The target is a Roadblock/LAMTOR2 domain-containing protein from an archaeon of the phylum Nitrososphaerota, and the chain used here may be only one domain of it. Roadblock domains are small folds, often found in proteins that regulate GTPases or motor complexes.

Target sequence: MIMDYDQICKNVLGIDPKVRFAGICDETGETKYGGMREGLTSLLSPQESQKSNLQAVGRWGLRKSLTSKTGRGIYAMTQYEKLTRITIPLDDDHLLVVTTEVDADHRNIINNTLKLIQQ

The binder is a minibinder of 66 residues whose contacts come from two helices.

Starting binder sequence: NKEEKKEMKKEIVKPAFKIAVAITYSVYQIAEDNGGGSDLSKLLVSLANTFLEKVIDLSVKFLNSD

Predicted complex (target, then binder):
Amino acid sequence: MIMDYDQICKNVLGIDPKVRFAGICDETGETKYGGMREGLTSLLSPQESQKSNLQAVGRWGLRKSLTSKTGRGIYAMTQYEKLTRITIPLDDDHLLVVTTEVDADHRNIINNTLKLIQQ
Amino acid sequence: NKEEKKEMKKEIVKPAFKIAVAITYSVYQIAEDNGGGSDLSKLLVSLANTFLEKVIDLSVKFLNSD
């Protein structure tokens, strides 16, 4: 059965009201599924968001070179002054991007997100 | 149409970006082989980072061009 990426994004937004964005991008950084929570405005323009996503794709590509030593990477989190950004590889072609308010319960959000994508 | 053109651009960017990441990784390996913390190694890492950032900027620009 193929994973339902739209439903995953909806469910991730449902984990916590402080989740601002749950989207899945492809290898070019284009968000193909999900997006911002209704009523919120992104801090980044569409092109800035795609650039940020493509940067994340590149960083995950570099991490793959260490898999034989560290095991596969599971998630990455970047804490900014204005928001938190979490990225999780779903498969070779897709990256889940989650942004939250800086004071969100990040550990709980990450743990529940990981449970959702394993189901 | 616009969607077909965008999909064609993606088919160019995908392999080009994978190659750019591979080049970046190779330069990092060369930097590590030259003593990790040396001035040469720091220069190599800086050049690799700049290269990858330039490729990212050009990729986004290309994907969003008319």

The site on the target has two parts. One is a loop region rich in charge, with Asp26, Glu27, Thr28, Glu30 and Lys32. The other is helical: polar Gln47, Gln50, Lys51 and Gln55 lie toward one end, and Leu54, Val57, Gly58, Gly61, Leu62 and Ser65 offer a greasier surface with little side-chain bulk at the glycines. In the starting design, the binder's helix 1 places Lys6, Lys10 and Lys18 near the acidic loop residues, and Phe17, Val21 and Tyr25 along the target's helical surface. Its helix 2 adds Glu53, Ile56, Asp57, Val60, Leu63 and Asn64. Structures and outcomes alike are computed here, and none has been measured. Each design below is built on the best design so far and compared with it.

The first design carries Phe17Met/Asn64Arg. It ranks about level with the starting design, which stays the best so far. The binder's Phe17 packs against the target's Leu54, Val57 and Gly58, while Met17 keeps only Leu54. At the other site, Asn64 touches Gln47 and hydrogen-bonds to Gln50; Arg64 keeps both and adds Pro46. The contact lost at one position may be offset by the contact gained at the other, though the pair cannot show this.

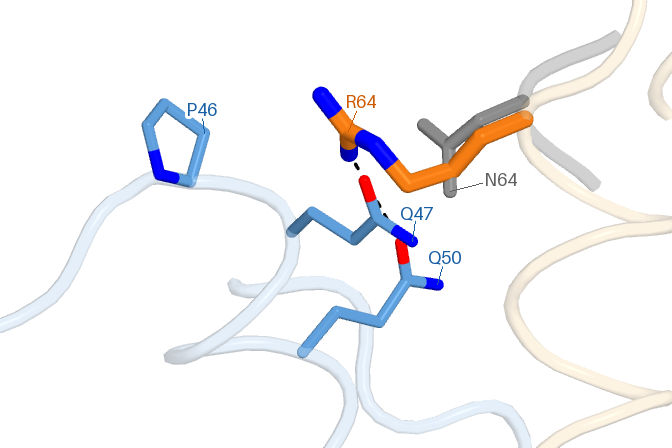
Asn64Arg near the target's Pro46, Gln47 and Gln50, with the old side chain in gray, the new one in orange and the target's residues in blue. In every panel, a dashed line is a polar contact in that particular model; the discussion ignores those that don't recur across predictions.

The next design combines Tyr28Trp/Leu63Asn. The predicted loss is large, and the substitutions are not kept. Before the change, the binder's Tyr28 only grazes the target's Leu62, and Leu63 packs on Thr28 of the target. Afterward the model gives no dependable placement, so no new contacts can be read. Replacing greasy Leu63 with polar Asn may weaken packing, but the larger Trp28 could also be at fault.

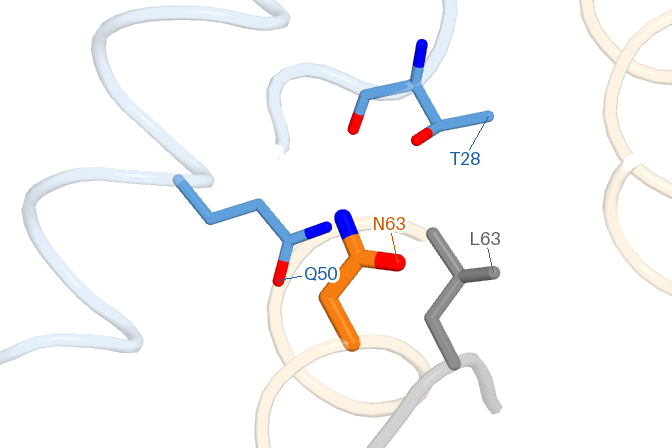
Leu63Asn, laid onto the earlier design's pose, with the target's Thr28 and Gln50.

Lys18Tyr/Leu63Gln brings together a charged position and a greasy one. This design ranks worse, so the starting design remains the reference. Lys18 of the binder forms a salt bridge with the target's Glu27, and Tyr18 has no charge with which to replace it. Leu63 packs on Thr28, and Gln63 is more polar. Either change could contribute, and the binding arrangement is predicted without confidence.

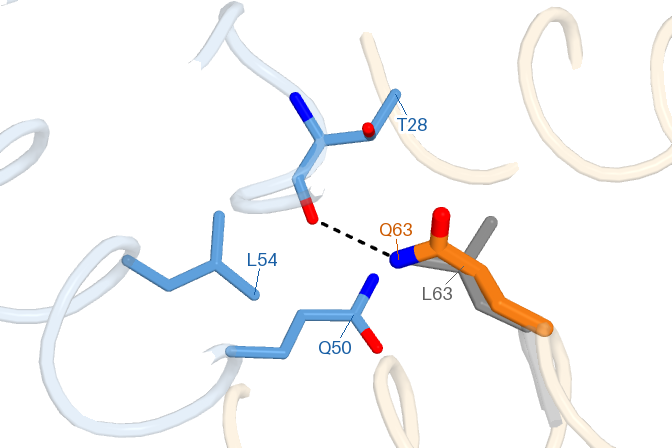
Leu63Gln beside the target's Thr28, Gln50 and Leu54.

In the following design, Phe17Asn/Glu53Lys alters one residue on each binder helix. It is predicted to be very harmful and is set aside. Phe17 had covered Leu54, Val57 and Gly58 of the target, while Glu53 had hydrogen-bonded to Gln55. The variant's interface cannot be modelled reliably. A small polar Asn is a poor match for the greasy patch, which is a plausible reason, but the reversed charge at position 53 is tested at the same time.

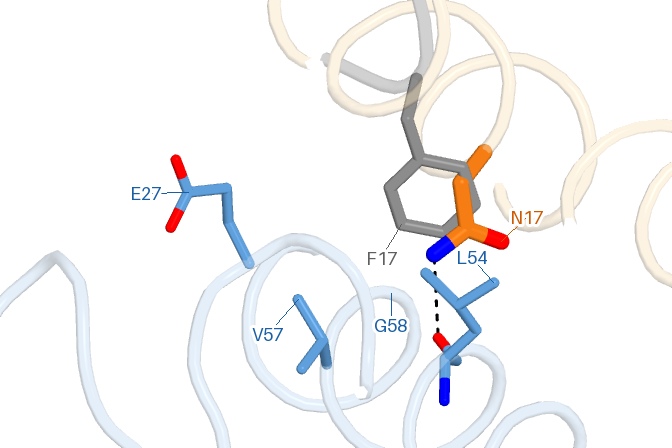
Phe17Asn near the target's Glu27, Leu54, Val57 and Gly58.

Ser59Ala is a single substitution on the binder's helix 2. It appears harmless, ranking about the same, and the starting design is retained. Both Ser59 and Ala59 make only slight contact with the target's Leu54. Val60 next door loses its contact with Gln50, yet the ranking hardly moves. With so little contact at position 59, a small change in polarity probably matters little.

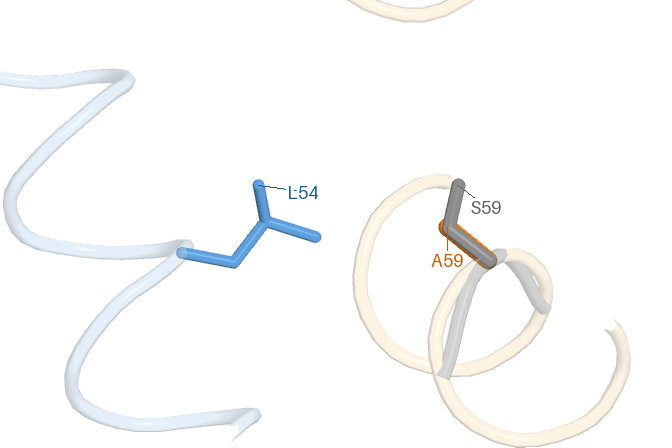
Ser59Ala near the target's Leu54.

Phe17Gln/Val60Glu changes two nonpolar binder residues to polar or charged ones. The design ranks far worse and is not carried forward. Phe17 had packed on Leu54, Val57 and Gly58, and Val60 on the target's Gln50 and Lys51. The new complex has no trustworthy modelled arrangement. Loss of nonpolar surface is a likely contributor, although the two positions cannot be separated. Glu60 might have been expected to suit the positive Lys51, but any such attraction does not rescue the pair.

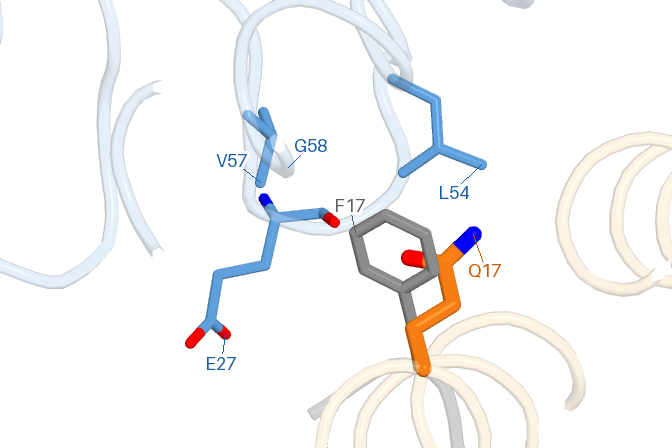
Phe17Gln, laid onto the earlier design's pose, with the target's Glu27, Leu54, Val57 and Gly58.

Lys18Ile/Asn64Glu again involves the charged position on helix 1, now with a change near the end of helix 2. A predicted loss follows, and the best design so far is unchanged. Lys18 had paired with the target's Glu27, which uncharged Ile18 cannot do. Asn64 had touched Gln47 and hydrogen-bonded to Gln50, but the contacts of Glu64 are not resolved with confidence. The missing salt bridge may explain part of the result; the share due to Glu64 is unknown.

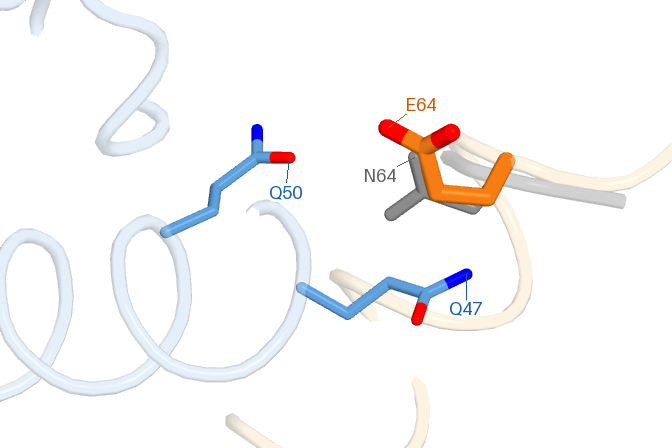
Asn64Glu near the target's Gln47 and Gln50.

Ile56Val trims one nonpolar side chain on the binder's helix 2. The outcome is close to neutral, and the starting design stays in place. Ile56 packs on the target's Leu54 and Gln55; the smaller Val56 keeps Gln55 but loses Leu54. Since Val is still nonpolar, this position seems able to give up a little bulk.

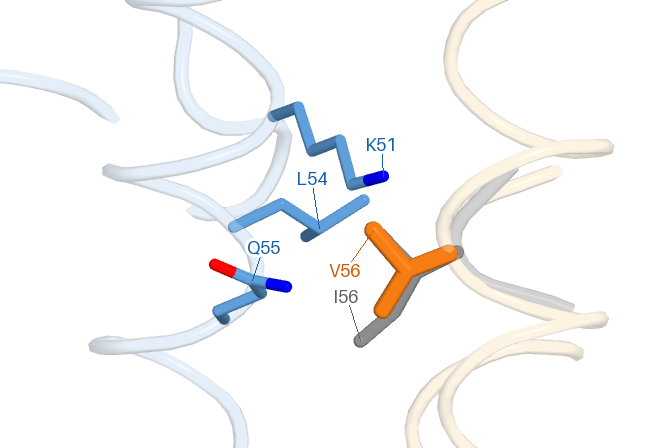
Ile56Val beside the target's Lys51, Leu54 and Gln55.

Asp57Pro replaces an acidic residue within helix 2. Alone, it brings a large predicted loss and is rejected. Asp57 forms a salt bridge with the target's Lys51, and Pro57 carries no charge to do so. Proline also tends to disrupt helices, so the harm may come from the binder's own fold as well as the lost pairing. No reliable bound arrangement is predicted.

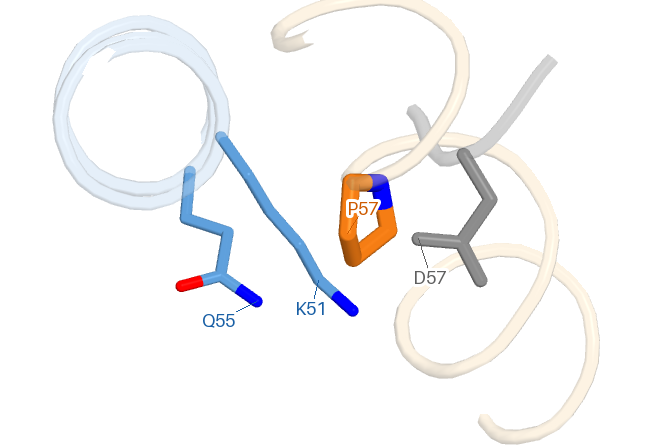
Asp57Pro, laid onto the earlier design's pose, with the target's Lys51 and Gln55.

Phe17Met/Leu52Phe pairs a substitution seen earlier with a new aromatic residue on helix 2. The design ranks better than the starting design and becomes the best design so far. Met17 again packs on Leu54 alone, having lost Val57 and Gly58. Leu52 had no steady contact with the target, whereas Phe52 reaches Gly58 and Leu62. Val21 also gains Gly58, while Lys14 loses Thr28 and Val60 loses Gln50. The larger aromatic surface at position 52 may help make up for the smaller one at 17, but the gain belongs to the pair.

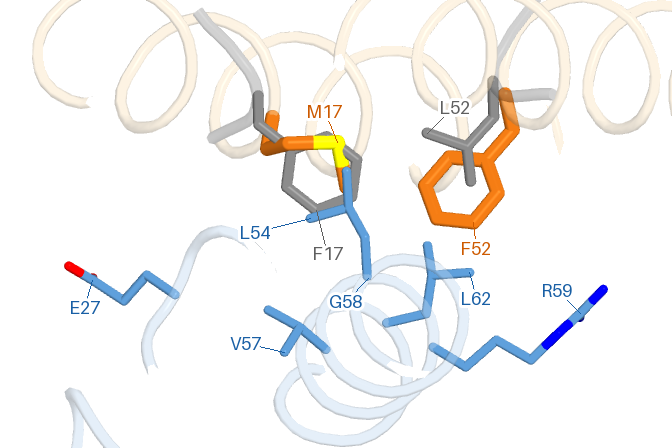
Phe17Met and Leu52Phe near the target's Glu27, Leu54, Val57, Gly58, Arg59 and Leu62.

Val21Tyr is tested on this new background. It ranks far worse, and the Met17/Phe52 design is kept. Val21 packs on the target's Gly58, Gly61 and Leu62. Tyr21 is much larger and carries a polar hydroxyl, and the model no longer settles on a dependable interface. The likeliest reading is that the space beside these two glycines suits a compact side chain.

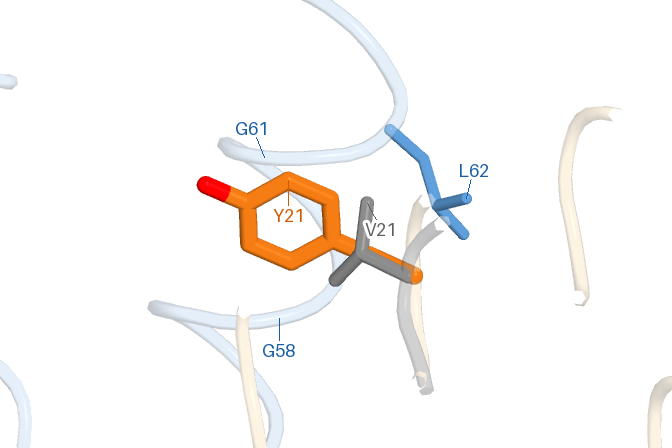
Val21Tyr with the target's Gly58, Gly61 and Leu62.

Asn64Trp places a large aromatic residue toward the end of the binder's helix 2. Made alone, it gives a large predicted gain and is carried forward. Asn64 touches Gln47 and hydrogen-bonds to Gln50. Trp64 keeps both interactions and also packs on Pro46. Its broad aromatic surface probably suits the proline, while the polar link to Gln50 is not sacrificed.

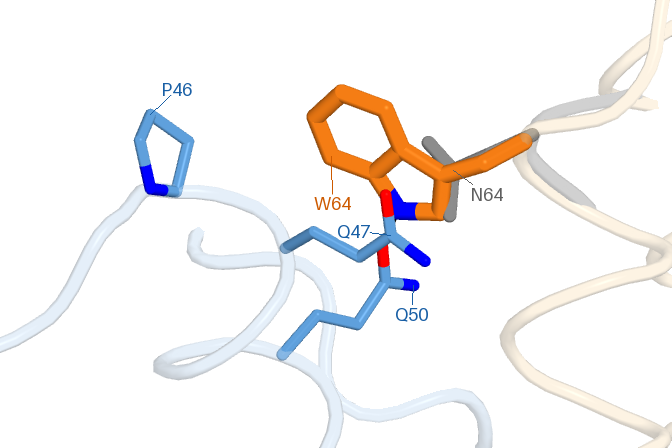
Asn64Trp near the target's Pro46, Gln47 and Gln50.

Thr24Ala/Ile56Leu makes two modest-looking changes. The design nevertheless ranks far worse, leaving the Trp64 design as the best so far. Thr24 packs on the target's Leu62, a contact that the smaller Ala24 loses. Leu56 keeps the contacts of Ile56 with Leu54 and Gln55, but Phe52 lets go of Leu62. Weaker cover of Leu62 may play a part, yet the listed contacts do not fully account for so large a fall.

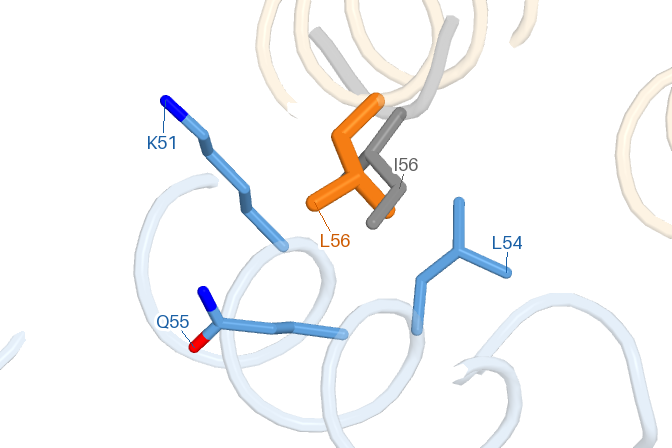
Ile56Leu beside the target's Lys51, Leu54 and Gln55.

Thr24Val/Phe52Leu also touches position 24, this time with a substitution at 52. It ranks level with the best design so far, which is not replaced. Val24 still packs on Leu62, as Thr24 did. Leu52 has only marginal contact with Leu62 and loses the packing of Phe52 on Gly58. The greasier Val24 may compensate for the smaller residue at 52, but the effects are not isolated.

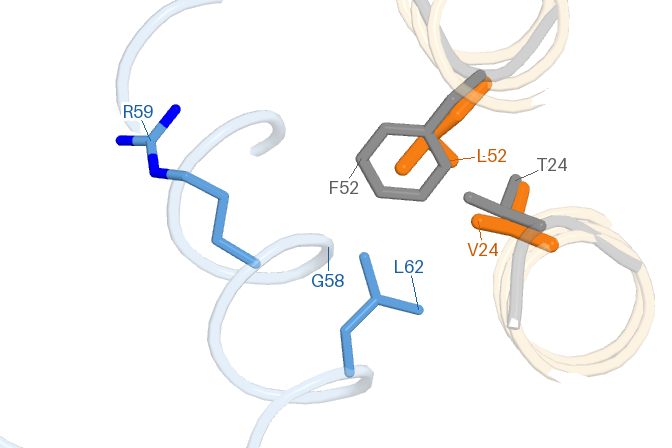
Phe52Leu and Thr24Val near the target's Gly58, Arg59 and Leu62.

Tyr25Asn/Phe52Gly removes two aromatic side chains. It is predicted to be severely harmful and is discarded. Tyr25 packs on the target's Ser65; Asn25 instead touches Leu62. Phe52 covers Gly58 and Leu62, while Gly52 has no side chain to do so and makes no steady contact. The loss of aromatic surface fits the result, and glycine may also loosen helix 2, but the blame cannot be divided.

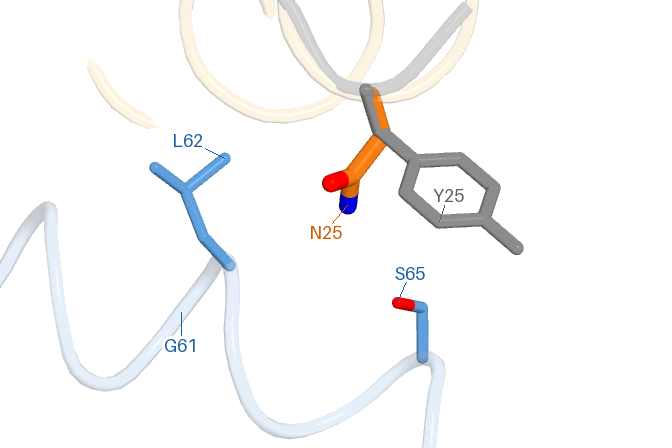
Tyr25Asn near the target's Gly61, Leu62 and Ser65.

Met17Ile/Val21Ile puts a branched nonpolar residue at both positions on helix 1. This design ranks worse, so the best design so far keeps Met17 and Val21. Ile17 still packs on Leu54. Ile21 retains Gly61 and Leu62 but loses Gly58. The extra bulk at position 21 may fit less well beside the glycines, although the change at 17 could also matter.

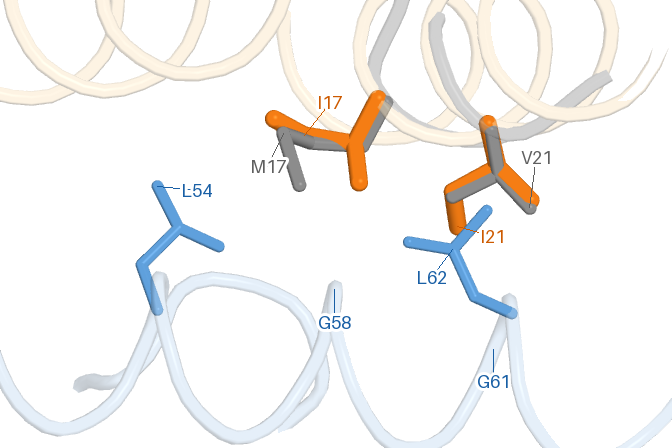
Val21Ile and Met17Ile with the target's Leu54, Gly58, Gly61 and Leu62.

Tyr25Phe/Gly37Asp joins a change on helix 1 to one in the binder's loop. It ranks better and becomes the best design so far. Tyr25 packs on Ser65, and Phe25 packs on both Ser65 and Leu66. Position 37 has no steady target contact before or after. Removing the hydroxyl may suit the greasy Leu66, but an indirect effect of Asp37 cannot be excluded.

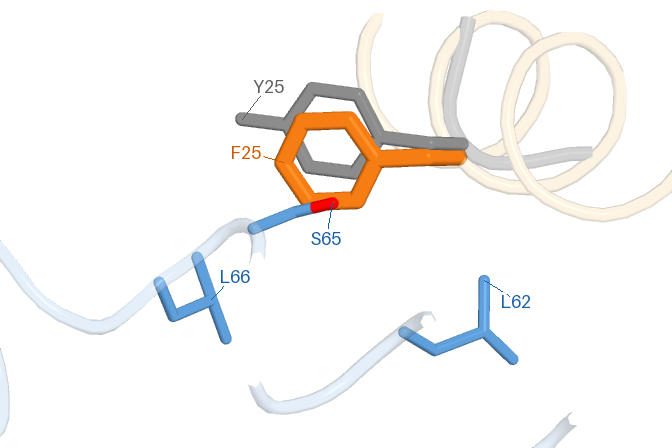
Tyr25Phe near the target's Leu62, Ser65 and Leu66.

This is the overall best design, and it is predicted to rank far better than the starting design. It carries Phe17Met, Tyr25Phe, Gly37Asp, Leu52Phe and Asn64Trp, and its interface is modelled with confidence.

Final binder sequence: NKEEKKEMKKEIVKPAMKIAVAITFSVYQIAEDNGGDSDLSKLLVSLANTFFEKVIDLSVKFLWSD

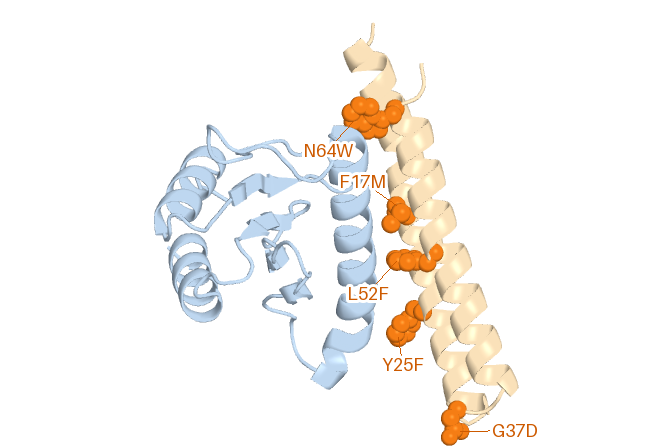
The whole final complex, with the target in pale blue, the binder in pale orange and the side chains that differ from the start shown as orange spheres.

What this target wants, as far as the predictions show, is a binder that matches charge at the loops and nonpolar surface along the helices. Toward Asp26, Glu27 and Glu30, the predictions favor basic residues: Lys10 and Lys18 form salt bridges in the final design, and both designs that lose Lys18 rank worse, though each also changes another position. On helix 2, acidic Asp57 suits the target's Lys51, and proline there is best avoided.

Along the target's Leu54, Gly58, Gly61 and Leu62, the binder needs nonpolar side chains of chosen size. Position 21 favors compact Val; Tyr is predicted to be very harmful, and Ile is doubtful because it was tried only with Met17Ile. Position 17 accepts Met in favorable or neutral combinations, while the designs with Asn or Gln there rank far worse. Position 56 tolerates Val, but the design containing Leu56 does badly for reasons that remain unclear. Phe at 52 and at 25 belongs to designs that improve, yet neither is proved alone, and Leu52 is tolerated alongside Val24.

The clearest single gain is Trp64, which packs on Pro46 and Gln47 while keeping its hydrogen bond to Gln50. Polar replacements at Leu63 are best treated with caution, since both designs containing one lose ground. The broader lesson is to match side-chain size and charge to each part of the surface, and to test paired substitutions separately before giving either one the credit.